Substitutions in a minibinder against P2X purinoceptor 7

The starting design is a 91-residue minibinder that lies against its target with three helices and a long C-terminal tail. The target is P2X purinoceptor 7 from Holothuria leucospilota, possibly just one domain of it. Every structure and outcome here comes from computational modelling, with no experiment to confirm it.

Target sequence: MRGAQVAQQQEERRRMRRERIRAMVDNLDLEGMRNFLRILVERQPALFLEIWEQQPQAAGPALPEQPHWCNCSRCQEMPQLLEEVCCRGGMDSCLSMEPVEMDALVLDPGVLDLARLTLNDMFGMRENNEPNHTMRHVAYRQFTVWQYGRLGRGNRHVIPSCVVTRIRATYPSPNGQYRGYVPGRLV

Starting binder: SLVTKLLKMALPPKGMRFDASYKAQDYVRGMTAYFISKVEADEELSDAEKAAGIADLEADEAELLAEIEARLAAGEGPESTEDDDSARYYQ

The predicted pose of the binder on its target:
């Protein structure tokens, strides 16, 4: 019974620590929150991006704005001008949200797992230590083939930012690092 | 249908070797079984709707497997292709 009392005391200490941290956060005003977040982002940028991508879309006053090049209401700013591409659907016809093929052919984990096996057989793909990296790769290819067909050697097609965003939200990188469109070069 | 679209995305280009065509059959069977399991698990479908959906999936599977068998019987062998993994650089 001494072990159960020690374990209970340790759980109480963890609970009190969580409550203290929660209270510290609740006492920050908006400026304090911003200052603290800037420091955290400097120290842990990948963690911030991972958490940010998991948050509901309704957070913050800067959210609801879409980029000026967006027609579908689902695009996000991209790091390169070449990636600033909208699917060109209207608000009710966004390619990343409305077609059943997006859910069934591009995002569905069972479909992607089977497609992965086929791609490994066709192209001799190497294993990757991060499972979500492989799932994103297969998802990007499923979208490209679904929308544009099989591209010839050296041809590349940028994927609309709304689709990229949804694929990354479904299969997030653990460190928040991604690579987007790279213009074609001879390999 | 969705299975037909998946096939177009997964089937090797003309001229792929026999091994690639064999894996296309495994892909068709695997995808069909997967979609059947989703239909069976859908609590919003009636028993009649499930039976009709499964019958459609099985008919699509049979047609697609017959297409693959016809290609193999026609001796579709290696043919030069320009396909590559054009989305590989996205992460």
């Amino acid at each position: 019974m001494r072990g159960a009392q020690v374990a209970q005391q340790q759980e109480e200490r963890r609970r009190m620590r969580r409550e203290r941290i929660r209270a510290m956060v609740d006492n920050l005003d908006l400026e304090g929150m911003r200052n603290f977040l800037r420091i955290l982002v400097e120290r842990q940028p990948a963690l911030f991006l991972e958490i940010w991508e998991q948050q509901p879309q309704a957070a913050g006053p800067a959210l609801p704005e879409q980029p000026h090049w967006c027609n579908c209401s689902r695009c996000q700013e991209m790091p390169q001008l070449l990636e600033e591409v909208c699917c060109r659907g209207g608000m009710d016809s966004c390619l990343s949200m409305e077609p059943v093929e997006m859910d069934a052919l591009v995002l569905d984990p069972g479909v992607l797992d089977l497609a992965r096996l086929t791609l490994n057989d066709m192209f001799g793909m190497r294993e990757n230590n991060e499972p979500n990296h492989t799932m994103r790769h297969v998802a990007y290819r499923q979208f490209t083939v679904w929308q544009y067909g099989r591209l010839g050697r050296g041809n590349r097609h940028v994927i609309p930012s709304c689709v990229v965003t949804r694929i990354r939200a479904t299969y997030p990188s653990p460190n928040g690092q991604y690579r987007g469109y790279v213009p074609g070069r001879l390999v | 249908s969705l299975v037909t679209k998946l096939l177009k995305m997964a089937l090797p280009p003309k001229g792929m070797r026999f091994d690639a065509s064999y894996k296309a059959q495994d892909y068709v069977r695997g995808m069909t079984a997967y979609f059947i399991s989703k239909v069976e698990a859908d609590e919003e479908l009636s028993d009649a709707e499930k039976a009709a959906g499964i019958a459609d999936l099985e008919a699509d599977e049979a047609e697609l497997l017959a297409e693959i068998e016809a290609r193999l019987a026609a001796g579709e062998g290696p043919e030069s292709t320009e396909d590559d993994d054009s989305a590989r650089y996205y992460q």

Residues cited with numbers of 100 and above are the target's, and lower numbers are the binder's. In helix 1, L2, L6 and M9 gather around target L105, while K5 forms a salt bridge with E101. Helix 2 meets target R150. In helix 3, Y27, M31, Y34 and F35 cover a largely nonpolar patch made of V111, L114 and T118, and K38 pairs with D108. The tail ends in Y89, Y90 and Q91, which settle around target Y140, I159 and R179 to V182. Each variant is made from the best design so far, called the parent, and is compared with it.

With F18M, predicted binding is improved. Position 18 is in helix 2, and neither the rigid phenylalanine nor the more flexible methionine keeps a steady contact with the target here, so the contacts do not explain the gain. This variant becomes the parent.

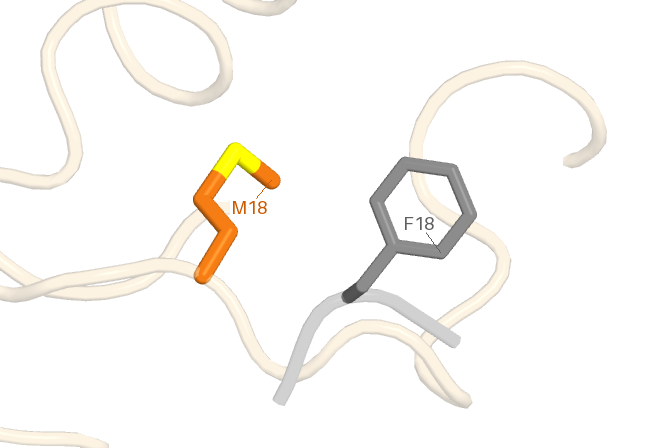
F18M with the old binder laid onto the new pose, old side chain gray and new one orange; target residues, blue in these close-ups, are too distant to be drawn. The close-ups each come from a single predicted structure, whose polar contacts are dashed; a bond that most other predictions lack is treated as absent in the text.

L7Q+P12V+A87G ranks worse. In the parent, L7 has no stable partner, P12 grazes target R150, and A87 in the tail rests against Y140 and R141. The variant cannot be placed reliably on the target, so its contacts are unknown and no single substitution can be blamed. The parent stays.

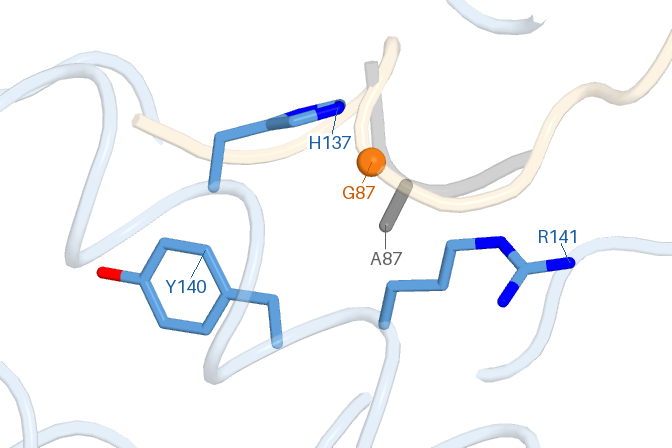
A87G beside target H137, Y140 and R141.

P12V alone is expected to reduce affinity and is dropped. Valine gives up the light touch on target R150, the backbone of M9 loses its hydrogen bond to that arginine, and L6 and Y22 leave V111 and M122. Gains at K23 and A87 do not compensate. Proline restricts the backbone, so it may help position the neighboring residues. This substitution could also account for the previous result.

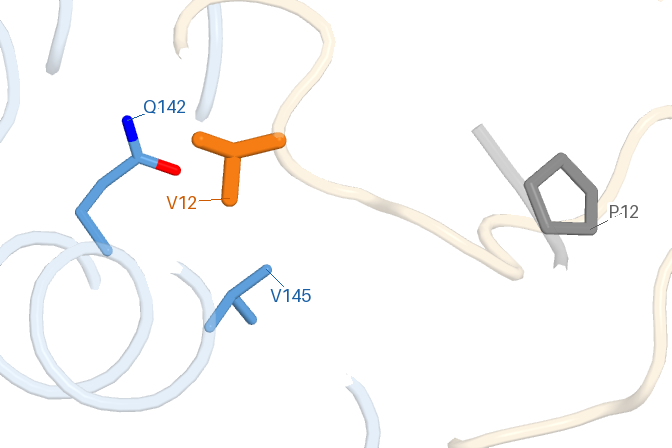
P12V near target Q142 and V145, with the old binder laid onto the new pose.

After Y27I, the modelled interface deteriorates, and the parent is kept. The tyrosine in helix 3 lies across target L114 and T118, whereas the isoleucine variant has no dependable pose. Isoleucine is hydrophobic too, which suggests that this patch favors something more specific, perhaps the size and flat shape of the tyrosine ring.

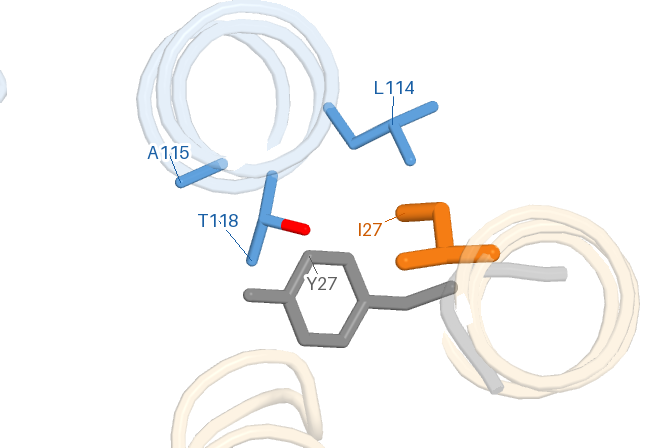
Y27I beside target L114, A115 and T118.

K23M+Y27I is predicted to bind much more weakly and is discarded. Besides the ring at 27, it removes a loop lysine that just reaches target D121, and its placement is uncertain. The drop exceeds that of Y27I alone, so K23M seems to add a cost in this combination, though that says little about its effect elsewhere.

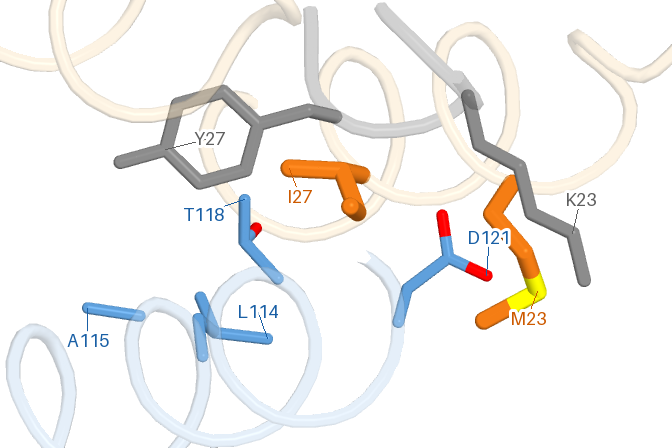
K23M+Y27I with target L114, A115, T118 and D121.

M9E+L11Q+Y27W ranks far worse and is rejected, with no trustworthy pose. In the parent, M9 nestles against target Q142, V145 and W146, and the backbones of M9 and L11 hydrogen-bond to R150. A charged glutamate would probably suit that mostly nonpolar spot poorly, and tryptophan is bulkier than the tyrosine on L114 and T118, but the three effects cannot be separated.

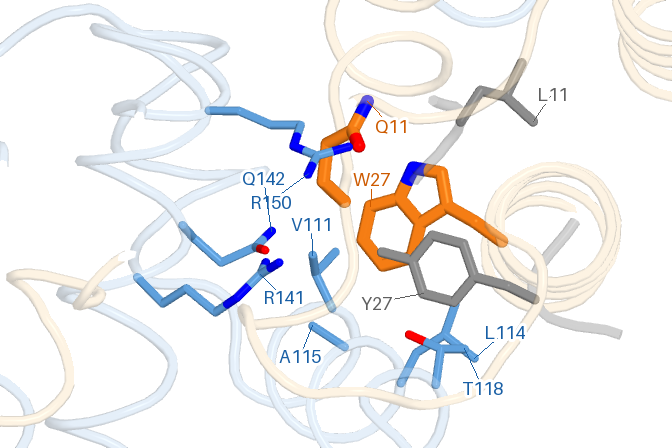
Y27W and L11Q among target residues including L114, T118, Q142 and R150.

With S86T, predicted binding is reduced, so serine stays. The tail serine touches target L151. Threonine instead meets T144 and I159 and hydrogen-bonds to the backbone of H157, while E82 and D84 gain polar contacts along L151 to R153. The M9 hydrogen bond to R150 is lost, which may matter, but the contacts give no clear explanation. Adding contacts does not guarantee a better design.

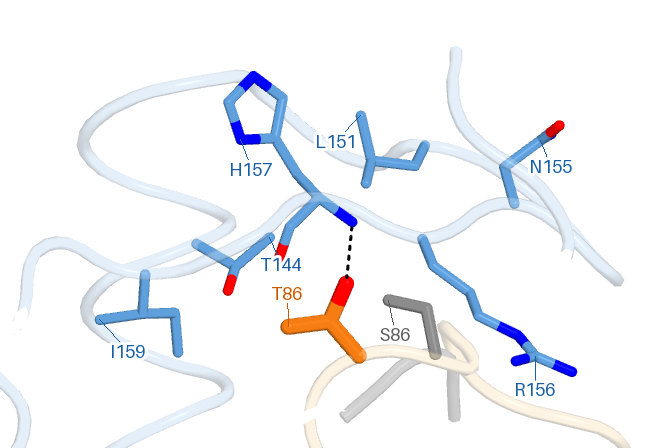
S86T with target T144, L151, H157 and I159.

D83E leaves predicted binding essentially unchanged and is not adopted. The tail aspartate forms salt bridges with target R141 and R150, whereas the longer glutamate only skims F123 and G152. Meanwhile Y27 gains contacts with L117 and D121. Either these offset the loss or those particular salt bridges contribute little.

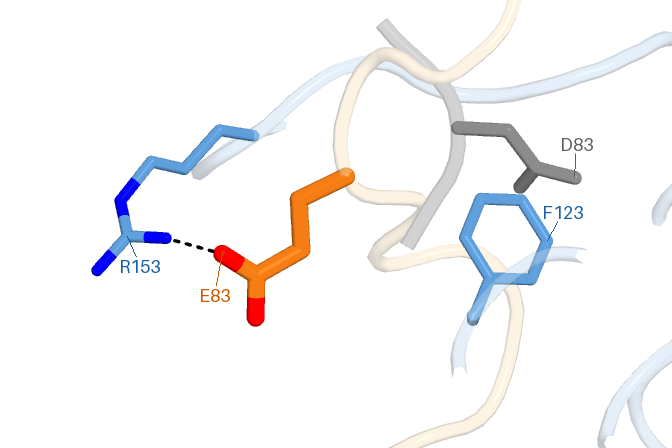
D83E near target F123 and R153, with the old binder laid onto the new pose.

S1D+Y27E+V39E is expected to reduce affinity, and the parent stands. Of the three original residues, only Y27 has steady target contacts. Putting a carboxylate against target L114 and T118 is a plausible cause, but the variant's pose is unresolved, and changing V39 could also disturb helix 3.

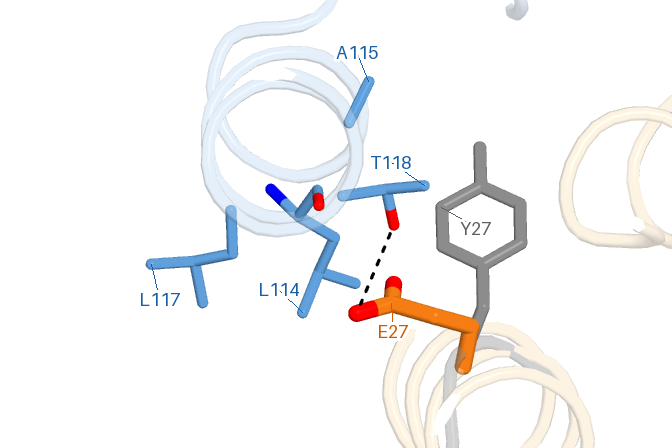
Y27E beside target L114, A115, L117 and T118.

For L2E+D85E, the modelled interface deteriorates, and neither substitution is kept. In the parent, L2 leans on target V100 and E101, while D85 touches F123 and hydrogen-bonds to H137. Glutamate at 2 might be repelled by E101, and the longer acid at 85 might miss its hydrogen bond. With no reliable pose, both remain conjectures.

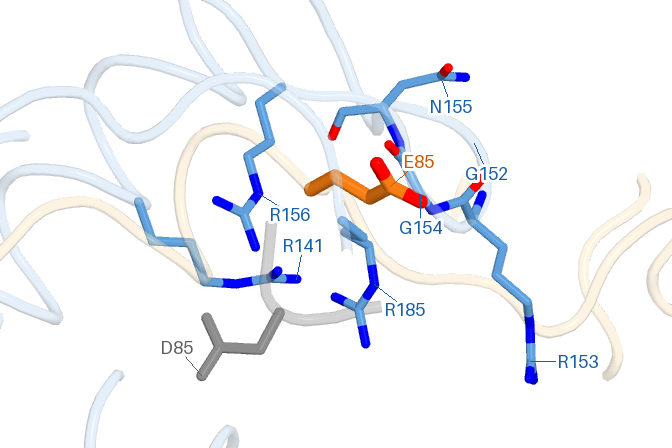
D85E near target R141, R153 and R156, with the variant laid onto the earlier design's pose.

L2P+Y27I+E44T ranks far worse and is set aside, again without a credible placement. E44 has no lasting target contact, but the other two substitutions alter separate anchors, L2 on target V100 and E101 and Y27 on L114 and T118. Disturbing both may explain why the drop is larger than for Y27I alone.

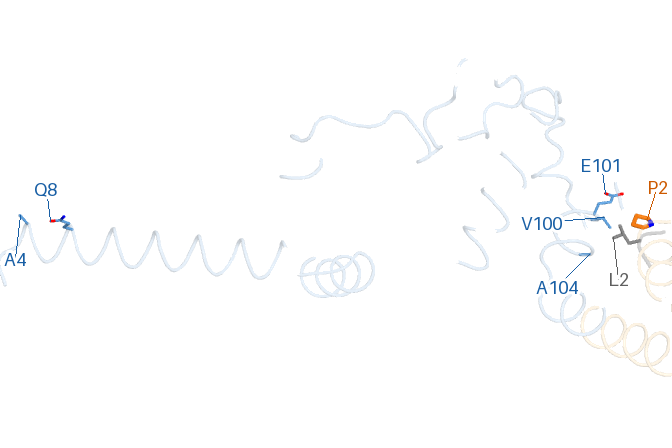
L2P with target residues including V100, E101 and A104.

K5M+P12V+Y27I is predicted to bind more weakly, so the parent remains. Methionine cannot form the salt bridge that K5 makes with target E101. However, P12V and Y27I are each unfavorable alone, and the variant's position is poorly defined, so this says little about position 5.

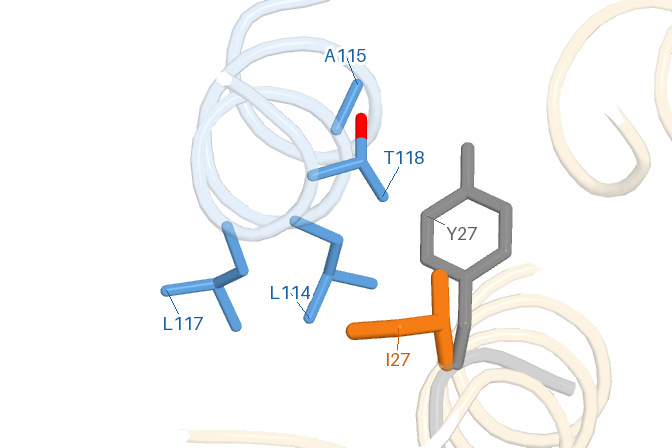
Y27I with target L114, A115, L117 and T118.

L2T+P12I+D85N ranks worse and is not carried forward. The binder shifts, and neither T2 nor I12 holds a contact, where the old residues reached target V100, E101 and R150. N85 trades F123 and H137 for T144 and L151, and D84 meets R153. L6 also leaves V111, and M9 leaves Q142 and V145. The loosened grip of helix 1 is a likely cause, although it cannot be traced to one substitution.

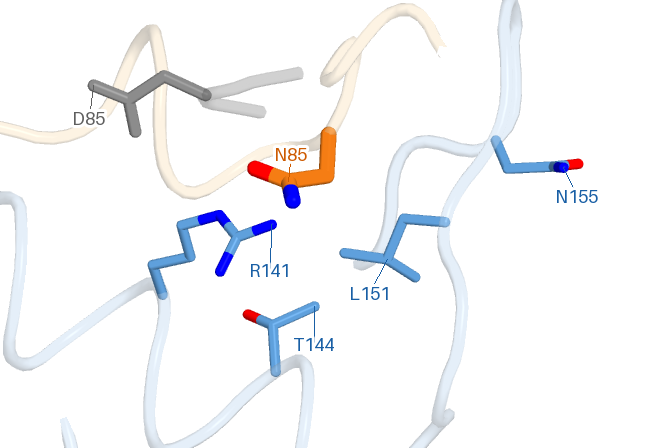
D85N with target R141, T144, L151 and N155, the old binder laid onto the new pose.

G15M+D19Q+A24S is expected to enhance affinity, and it becomes the parent. None of the three old residues holds the target steadily. Now M15 in helix 2 lies against target L105 and V111, and Q19 hydrogen-bonds to Q142, while S24 in the following loop remains free. The pose shifts, with L6 moving from L105 and V111 to A104, L2 reaching D103 and K5 reaching V100. Methionine offers a long nonpolar side chain where glycine has none, and glutamine suits an amide partner, so helix 2 appears to gain a hold of its own.

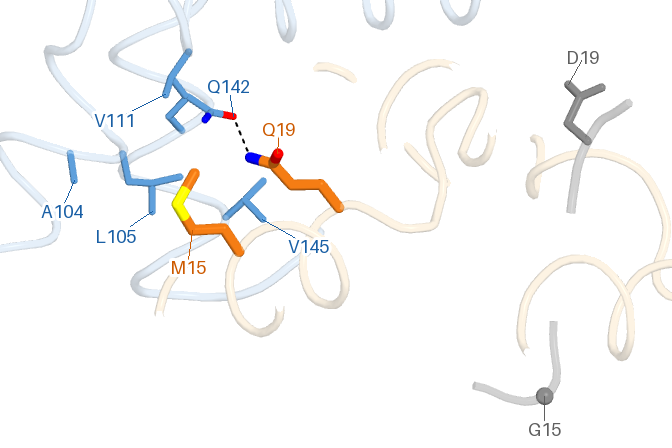
G15M and D19Q with target L105, V111, Q142 and V145, the old binder laid onto the new pose.

With Y27L+Y89L, predicted binding is sharply reduced, and both tyrosines stay. L27 still touches target T118 and adds A115. In the tail, Y89 hydrogen-bonds to R156, lies against R156 and V182, and bonds to R179 through its backbone, whereas L89 keeps only a touch on R156. The pose moves, separating Q19 from Q142 and M31 from L114. The lost tail contacts suggest a role for the ring and hydroxyl at 89, but Y27L may share the cost.

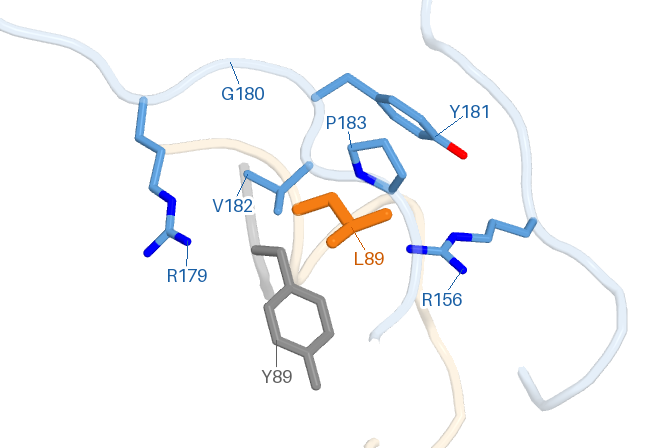
Y89L with target R156, R179, Y181 and V182.

M15G+Q19D, which reverses two of the three substitutions last adopted, ranks far worse and is rejected. The contacts of position 15 with target L105 and V111 vanish, as does the hydrogen bond from 19 to Q142, and helix 1 shifts again. Since S24 is still present, the earlier gain evidently depends on M15, Q19 or both, although their shares remain unknown.

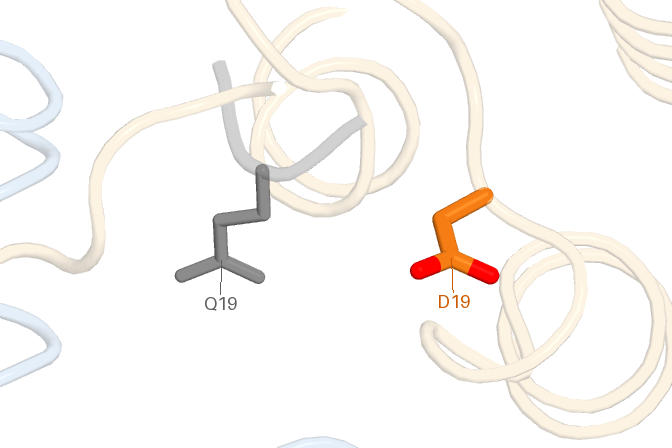
Q19D with the old binder laid onto the new pose and no target residue near enough to draw.

K5M+L7Q+F35L is predicted to bind much more weakly, leaving the parent in place. M5 touches target V100 just as lysine does, and position 7 stays out of contact. In helix 3, L35 fails to keep the contact F35 makes with V111. Elsewhere L2 loses D103 and D83 loses a contact with R150, despite gains at M18, Q19 and R88. The smaller side chain at 35 is one suspect, but changes within the binder's own fold could matter too.

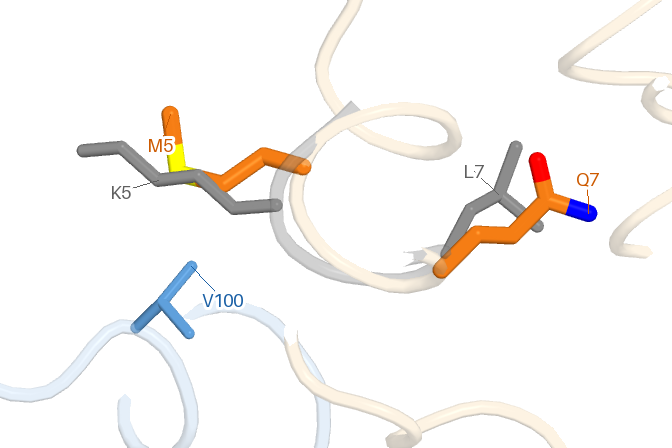
K5M and L7Q with target V100.

With K23M+A87G, the modelled interface improves, and both substitutions are kept. M23 gives up the lysine's contact with target D121, and G87 only brushes H137, Y140, R141 and T144, where alanine sits against Y140 and R141. The tail rearranges, so that D83 moves from R150 to a salt bridge and a backbone hydrogen bond with R153, D84 reaches M122, and S86 stops resting on L151. Glycine's flexibility may permit this, though neither substitution is tested alone. Both also appear in earlier variants that rank worse, so a poor combination does not condemn each of its members.

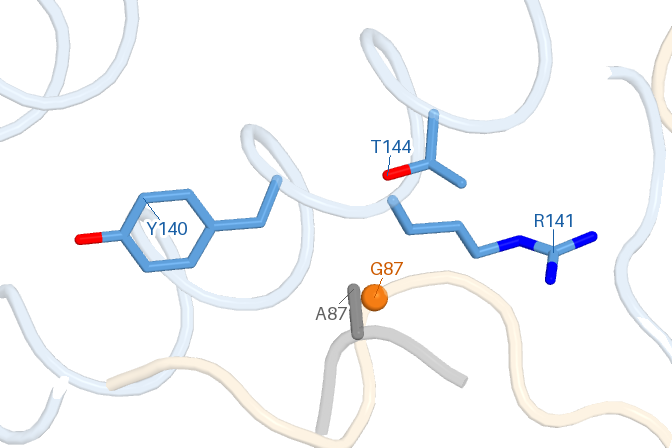
A87G with target Y140, R141 and T144.

This last variant is the best overall. It carries G15M+F18M+D19Q+K23M+A24S+A87G, ranks far better than the starting design, and has a confidently predicted interface.

Final binder: SLVTKLLKMALPPKMMRMQASYMSQDYVRGMTAYFISKVEADEELSDAEKAAGIADLEADEAELLAEIEARLAAGEGPESTEDDDSGRYYQ

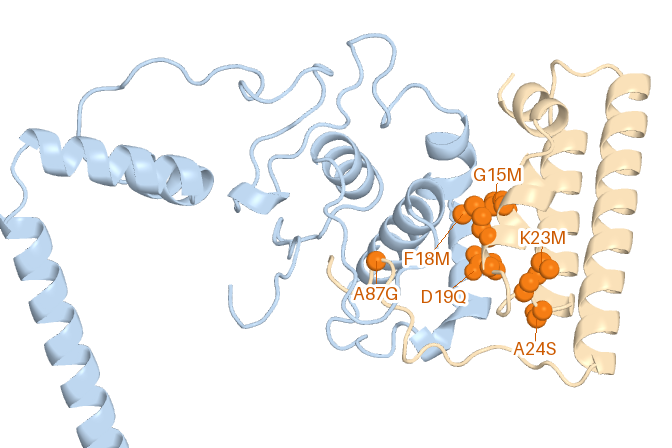
The whole final complex, with the target pale blue, the binder pale orange and side chains that differ from the start as orange spheres.

The predictions favor a binder that covers the target's nonpolar helical surface with well-fitted hydrophobic side chains. In the final model, M15 lies on target L105 and V111, M18 now reaches L105, V145 and W146, and Y27, M31 and Y34 cover the stretch from G110 to T118. Helix 1 adds L2, L6 and M9 around target V100 to A104. Polar partners complete this face, with Q19 at target Q142 and both Y34 and K38 at D108.

For the arginine-rich part of the target, the predictions favor an acidic, flexible tail with an aromatic end. Binder E79 and E82 to D85 pair with target R141, R150, R153 and R156, and Y89, Y90 and Q91 combine packing with backbone hydrogen bonds around H157, I159 and R179 to V182. Several of these residues are never varied, so their importance is inferred from contacts alone.

The clearest things to avoid are isoleucine in place of Y27, valine in place of P12, threonine in place of S86, and giving up M15 and Q19 together. Every variant that replaces L2, Y27, F35 or Y89 also ranks worse, although for L2, F35 and Y89 that evidence comes only from combined substitutions.